The target was a DUF6514 family protein from Oscillospiraceae: MNRKSGRKQRMVIYQVIEEILEISEIGSYTTFGICAYQKAGDDPKQLSHVPDVFLHREEAERFAGMCNRLELDVSHLFDVIADIL

The starting design was a 92-residue minibinder: MLEELFKKAELVRSEEYTYRGVDAIIEVGKFKDKEGYLTYVKPVKSEEDGFRLFRLFTKEPEGPNSYPLEENITPEQVLLQGKILLKRYKEQ

Predicted structure:
Amino acid sequence: MNRKSGRKQRMVIYQVIEEILEISEIGSYTTFGICAYQKAGDDPKQLSHVPDVFLHREEAERFAGMCNRLELDVSHLFDVIADIL
Amino acid sequence: MLEELFKKAELVRSEEYTYRGVDAIIEVGKFKDKEGYLTYVKPVKSEEDGFRLFRLFTKEPEGPNSYPLEENITPEQVLLQGKILLKRYKEQ
């Protein structure tokens, strides 16, 4: 992959990850985390994983889509998630 | 069990957090003897609210309350997970 301008924008992709977690006082539940990957050649490298952000897949997909459309810098992922809690 | 876990950990973050009218203290401990963190969530006021929640972040997670330790995780990210844990308790 050739870079044409920015060194990080085409390199970061946000995706939803489905998780099944178990917590003693809550029980077992399905939840959705957010992962950020840096594409380097053919094998993506995971840059960040924030578990258990959304209970509903559609919310998680909208959030990840927003991150991709805005080309969010991965260094801000934590702060953006903290703001929507 | 939670008191024994905290004996094995150093407190590195503590923050009050409110969700849906419930005031909680979110604590983050870093394990002294191994890699990993825990977050512990308790009510600010007396035991009348009654909840004590925790999640462990370790390299080889087993059983309930356990989650994989991510490379380069920070105490602030673990603190966020404590806030999420309170939300899940109130939402479920």

The site comprised a strand and loop spanning target E19 to Y29, another spanning Q46 to L55, and a hydrophobic patch formed by F78, I81, A82 and L85. The binder met it with helix 2, strands 4 and 5, and several loops. All structures and effects on binding were predicted, and none was measured. Each design was made from and compared with the best so far, termed the baseline. Substituted positions always belong to the binder.

## Design 1

L80->E/R88->Y altered helix 2, where L80 lay against the target's hydrophobic patch and R88 formed a salt bridge with target D52 and hydrogen bonds to the D52 and V53 backbone. The calculation strongly disfavored the pair, and no reliable pose emerged. Burying a carboxylate and removing the arginine's polar bonds were both plausible causes.

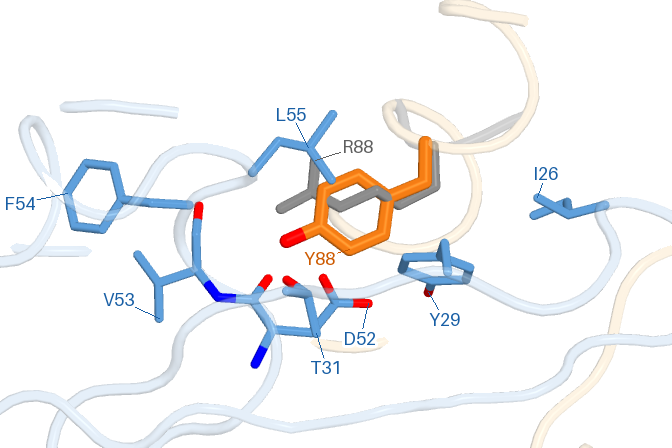
R88->Y is overlaid on the baseline pose near target Y29, D52 and L55, with the old side chain gray, the new one orange and target residues blue. Dashes in these pictures mark polar contacts in a single prediction; the text follows the consensus of the predictions, so the two can differ.

## Design 2

Y67->W/E70->G replaced a strand 5 tyrosine hydrogen-bonded to target E19 and H49, and a loop glutamate bonded to target Q46. The modelled interaction became weaker. Tryptophan still touched target L21 and P51 but made neither hydrogen bond, glycine made no lasting contact, and binder R55 and N65 also lost hydrogen bonds. The larger ring may have shifted the interface.

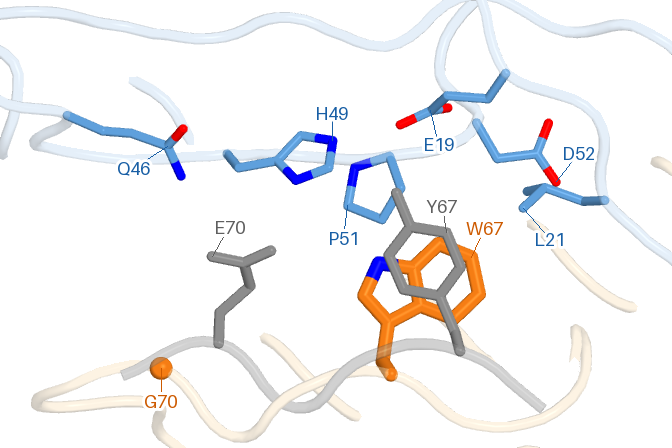
Y67->W/E70->G is shown with target E19, L21, Q46, H49 and P51.

## Design 3

R52->E/E70->A changed loop residues that grazed target E25 and bonded to target Q46, respectively. Performance in silico was essentially unchanged. Binder E52 remained marginal and A70 had no steady partner, suggesting that the glutamate's bond to target Q46 was dispensable.

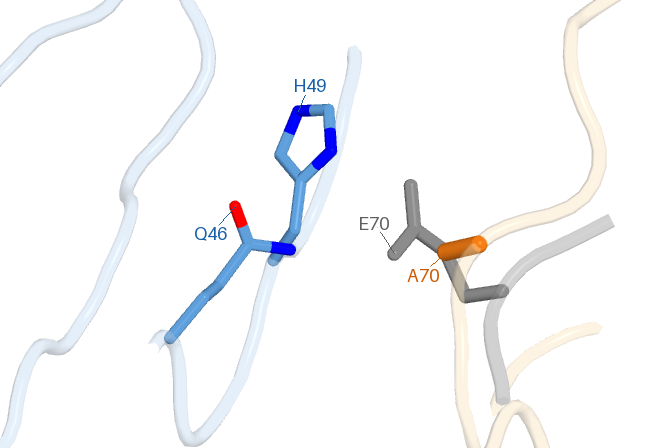
E70->A is shown beside target Q46 and H49.

## Design 4

L80->I/K87->E replaced the leucine on the hydrophobic patch and a helix 2 lysine resting on target L85. The design underperformed severely in silico and could not be placed with confidence. A β-branched residue in the helix or the charge reversal could have been responsible.

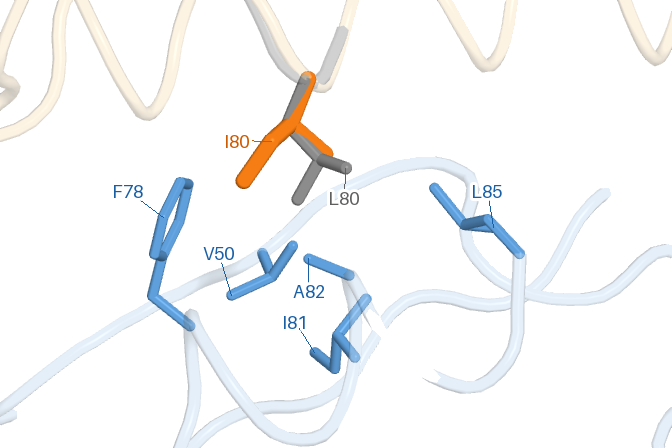
L80->I is overlaid on the baseline pose near target F78, I81, A82 and L85.

## Design 5

Q81->L/L85->F exchanged two helix 2 residues, the first hydrogen-bonded to the backbone of target P51 and the second touching target I23. The predicted interaction was far weaker, with no dependable pose. Leucine may have left a backbone carbonyl unpaired, and phenylalanine may have crowded the interface.

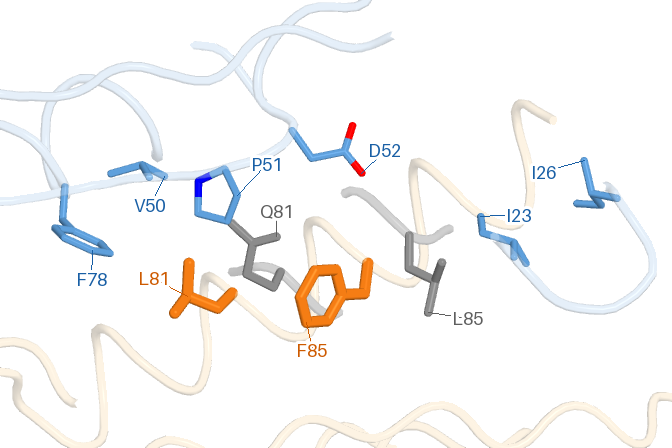
Q81->L/L85->F is shown with target I23, P51 and D52.

## Design 6

R55->H/L85->I replaced the strand 4 arginine bonded to target Y29 and D52, along with the leucine against target I23. This combination was disfavored by the calculation. Histidine only brushed target I23, as isoleucine did target I26, so contacts had apparently been surrendered with little in return.

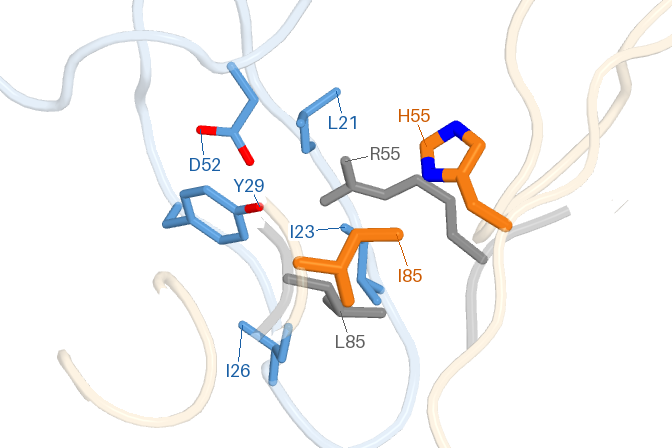
R55->H/L85->I is shown among target I23, I26, Y29 and D52.

## Design 7

At the end of helix 2, Y89->R/E91->F changed residues lying against target I26 and L55, respectively. The calculation was indifferent. Neither new side chain engaged the target steadily, implying that the original contacts contributed little.

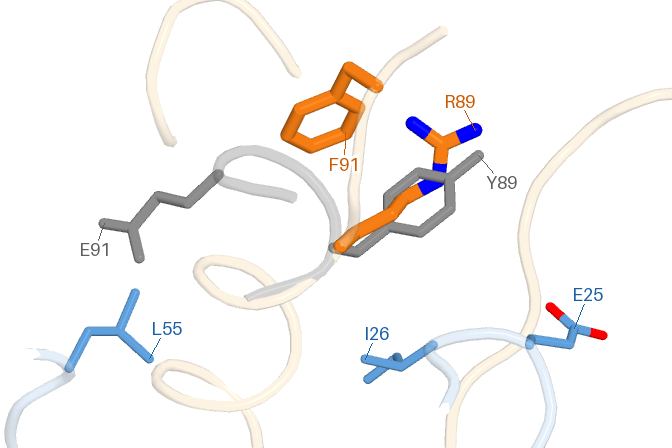
Y89->R/E91->F is shown with target E25, I26 and L55.

## Design 8

N65->L/Q81->E replaced a loop asparagine, which paired backbones with target E22 and hydrogen-bonded to target S24, and the glutamine bonded to target P51. The modelled interaction weakened sharply, and the pose became uncertain. Both amides can donate hydrogen bonds, whereas leucine and charged glutamate side chains cannot, which may explain the loss.

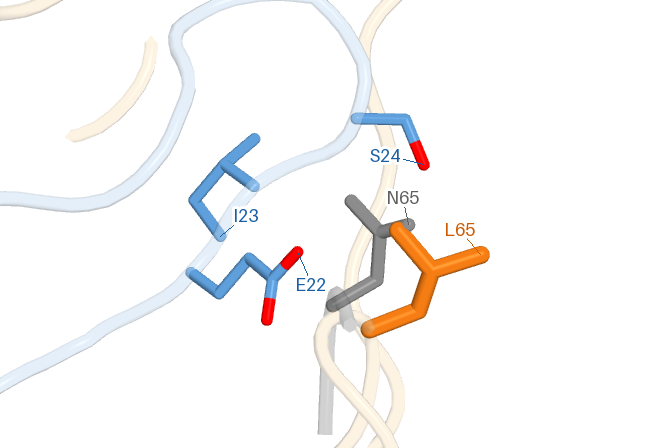
N65->L is overlaid on the baseline pose beside target E22, I23 and S24.

## Design 9

P64->N/K87->F altered a loop proline touching target E22 and the lysine on target L85. The pair was heavily disfavored in silico, yielding no trustworthy complex. Removing proline may have loosened the loop carrying binder N65, although the bulky phenylalanine could equally have been at fault.

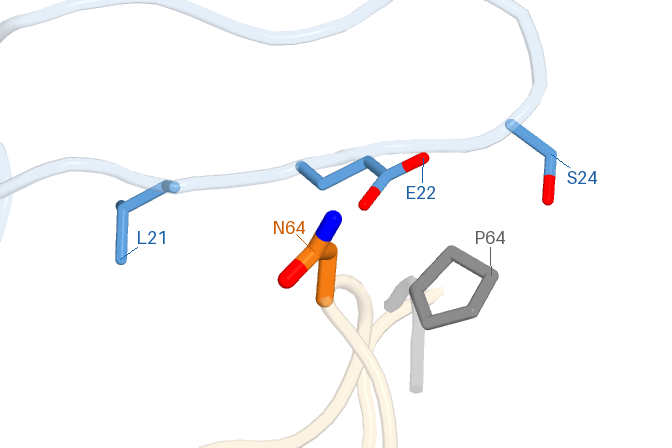
P64->N is overlaid on the baseline pose near target L21, E22 and S24.

## Design 10

P43->L/E70->D changed a strand 3 proline without steady target contact and the glutamate touching target Q46 and H49. The design outperformed the starting sequence in silico and became the baseline. Binder L43 stayed off the interface and D70 only grazed target H49, so contacts did not explain the gain. Leucine may suit a strand better than proline.

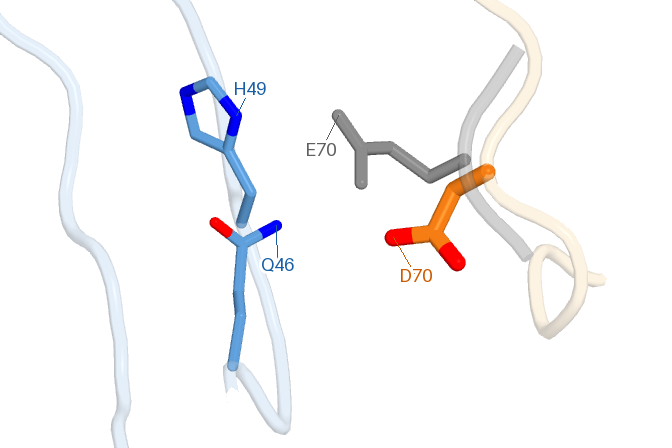
E70->D is shown beside target Q46 and H49.

## Design 11

Y67->L/Q77->Y replaced the tyrosine bonded to target E19 and H49, and a helix 2 glutamine against target F78. The computed interaction weakened. Leucine retained contact with target L21 and P51, and the new tyrosine reached target V50 as well as F78. As with tryptophan, position 67 lost its hydrogen bonds, a plausible shared cause.

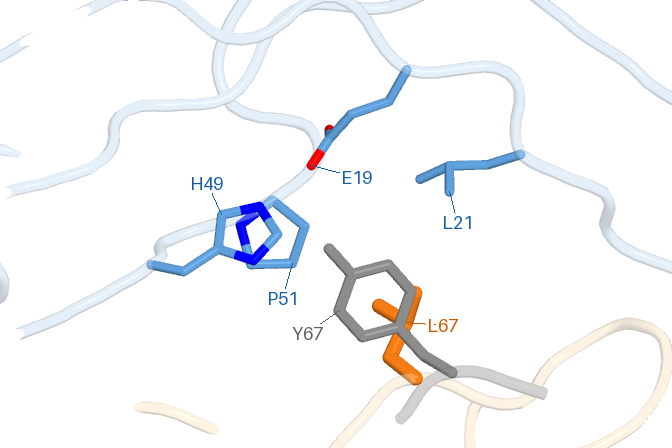
Y67->L is shown with target E19, L21, H49 and P51.

## Design 12

Y17->F/L53->A changed a strand 1 tyrosine that scarcely reached target L85 and a loop leucine lying on target E25 and I26. The design was roughly level with the baseline in silico and was not retained. Neither replacement held a contact, suggesting that both positions were peripheral.

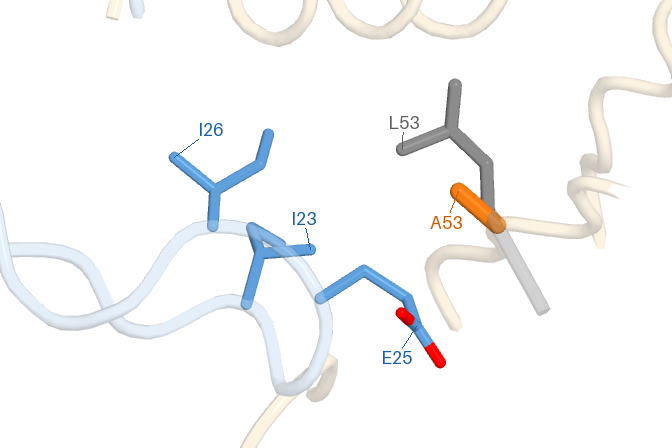
L53->A is shown near target I23, E25 and I26.

## Design 13

R52->K/R55->M replaced two arginines, one resting on target E25 and the other bonded to target Y29 and D52. The calculation favored the pair, which was carried forward. Binder K52 made a backbone hydrogen bond with target E25, M55 settled against target L21 and I23, and binder Q77 gained a bond to the target H49 backbone. Flexible, nonpolar methionine may have compensated for the lost salt bridge where histidine had not, though its effect was not isolated.

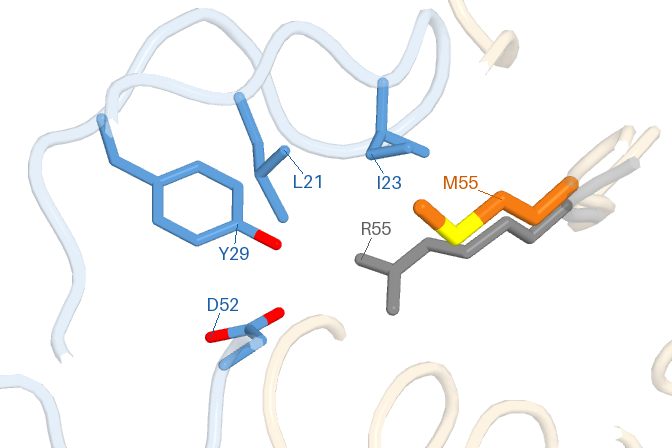
R55->M is shown among target L21, I23, Y29 and D52.

## Design 14

L56->V/E60->D involved a strand 4 residue and a loop residue, neither in steady contact with the target. The modelled interaction grew stronger, making this the baseline. Both replacements remained off the interface, but binder N72 gained a hydrogen bond to the target Q46 backbone. The effect was presumably indirect, perhaps reflecting valine's preference for strands.

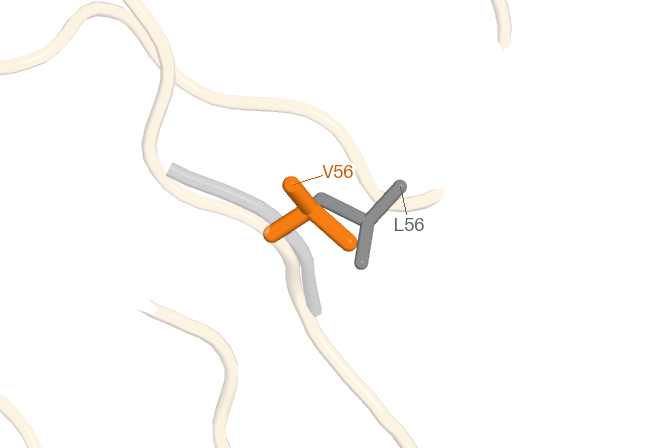
L56->V is shown with no target residue close enough to draw.

## Design 15

K52->R/L80->I reverted the lysine bonded to target E25 and replaced the leucine covering target F78, I81 and A82. The design underperformed in silico. Arginine merely skimmed target E25, isoleucine no longer reached target I81, and binder N72 and Q77 lost their bonds to the target backbone. Together with design 4, this suggested that leucine's shape suited the patch better.

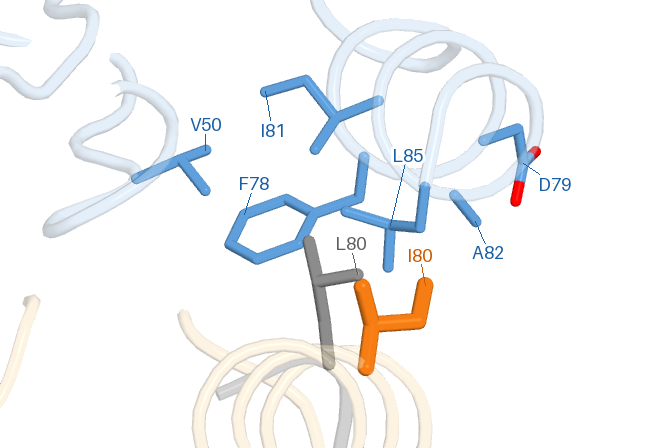
L80->I is shown against target F78, I81 and A82.

## Design 16

Y19->P/L85->V changed a strand 1 tyrosine at the fringe of target L85 and the helix 2 leucine on target I23. The calculation disfavored it by a wide margin. Valine still touched target I23 and proline had no steady partner, while binder K52, L53 and M55 lost their respective contacts with target E25, I26 and I23. Proline, lacking a backbone NH, may have distorted the binder's sheet.

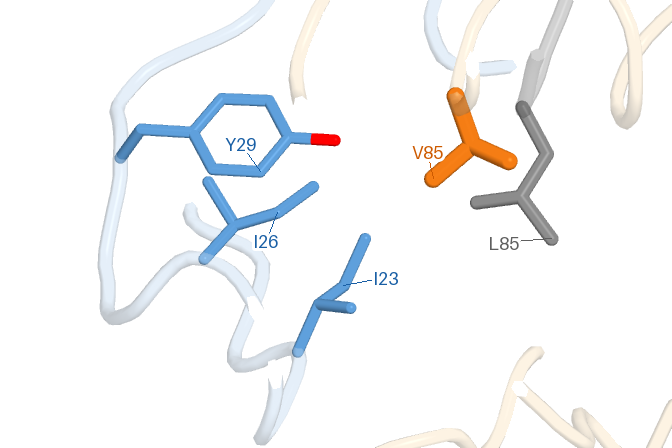
L85->V is shown near target I23, I26 and Y29.

## The final design and the target's preferences

Design 14 was the best overall, carrying P43->L/R52->K/R55->M/L56->V/E60->D/E70->D. It far outperformed the starting design in silico, and its interface was predicted with confidence.

Its sequence was: MLEELFKKAELVRSEEYTYRGVDAIIEVGKFKDKEGYLTYVKLVKSEEDGFKLFMVFTKDPEGPNSYPLDENITPEQVLLQGKILLKRYKEQ

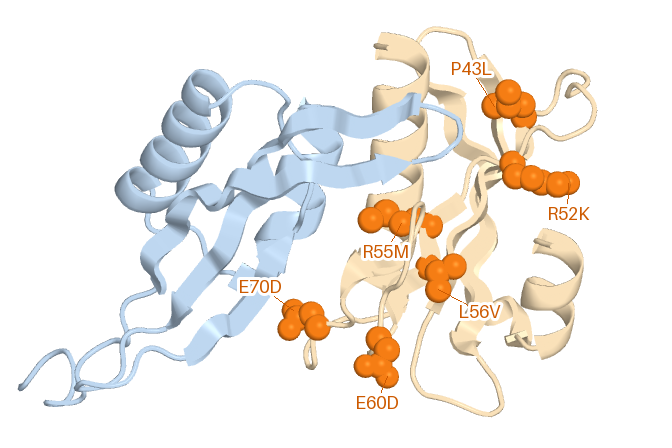
The final complex is shown with the target pale blue, the binder pale orange and side chains differing from the start as orange spheres.

The predictions favored a binder helix combining aliphatic packing with hydrogen bonds to the target backbone. Binder L80 covered the hydrophobic patch, with binder I84 and K87 against target L85, and binder L85 against target I23. An amide at position 81 bonded to target P51, and an arginine at 88 to target D52 and V53. Outside the helix, the preferred arrangement placed binder P64 and N65 along target E22 to S24, a tyrosine at 67 between target E19 and H49, a lysine at 52 by target E25, and a methionine at 55 on target I23. Binder positions 17, 53, 70, 89 and 91 appeared more permissive.

Because substitutions came in pairs, these individual preferences remained inferences. Within that limit, the predictions favored preserving the hydrogen-bonding side chains at binder positions 65, 67, 81 and 88, and avoiding acidic residues facing the hydrophobic patch, β-branched residues at 80 and 85, and proline within the strands.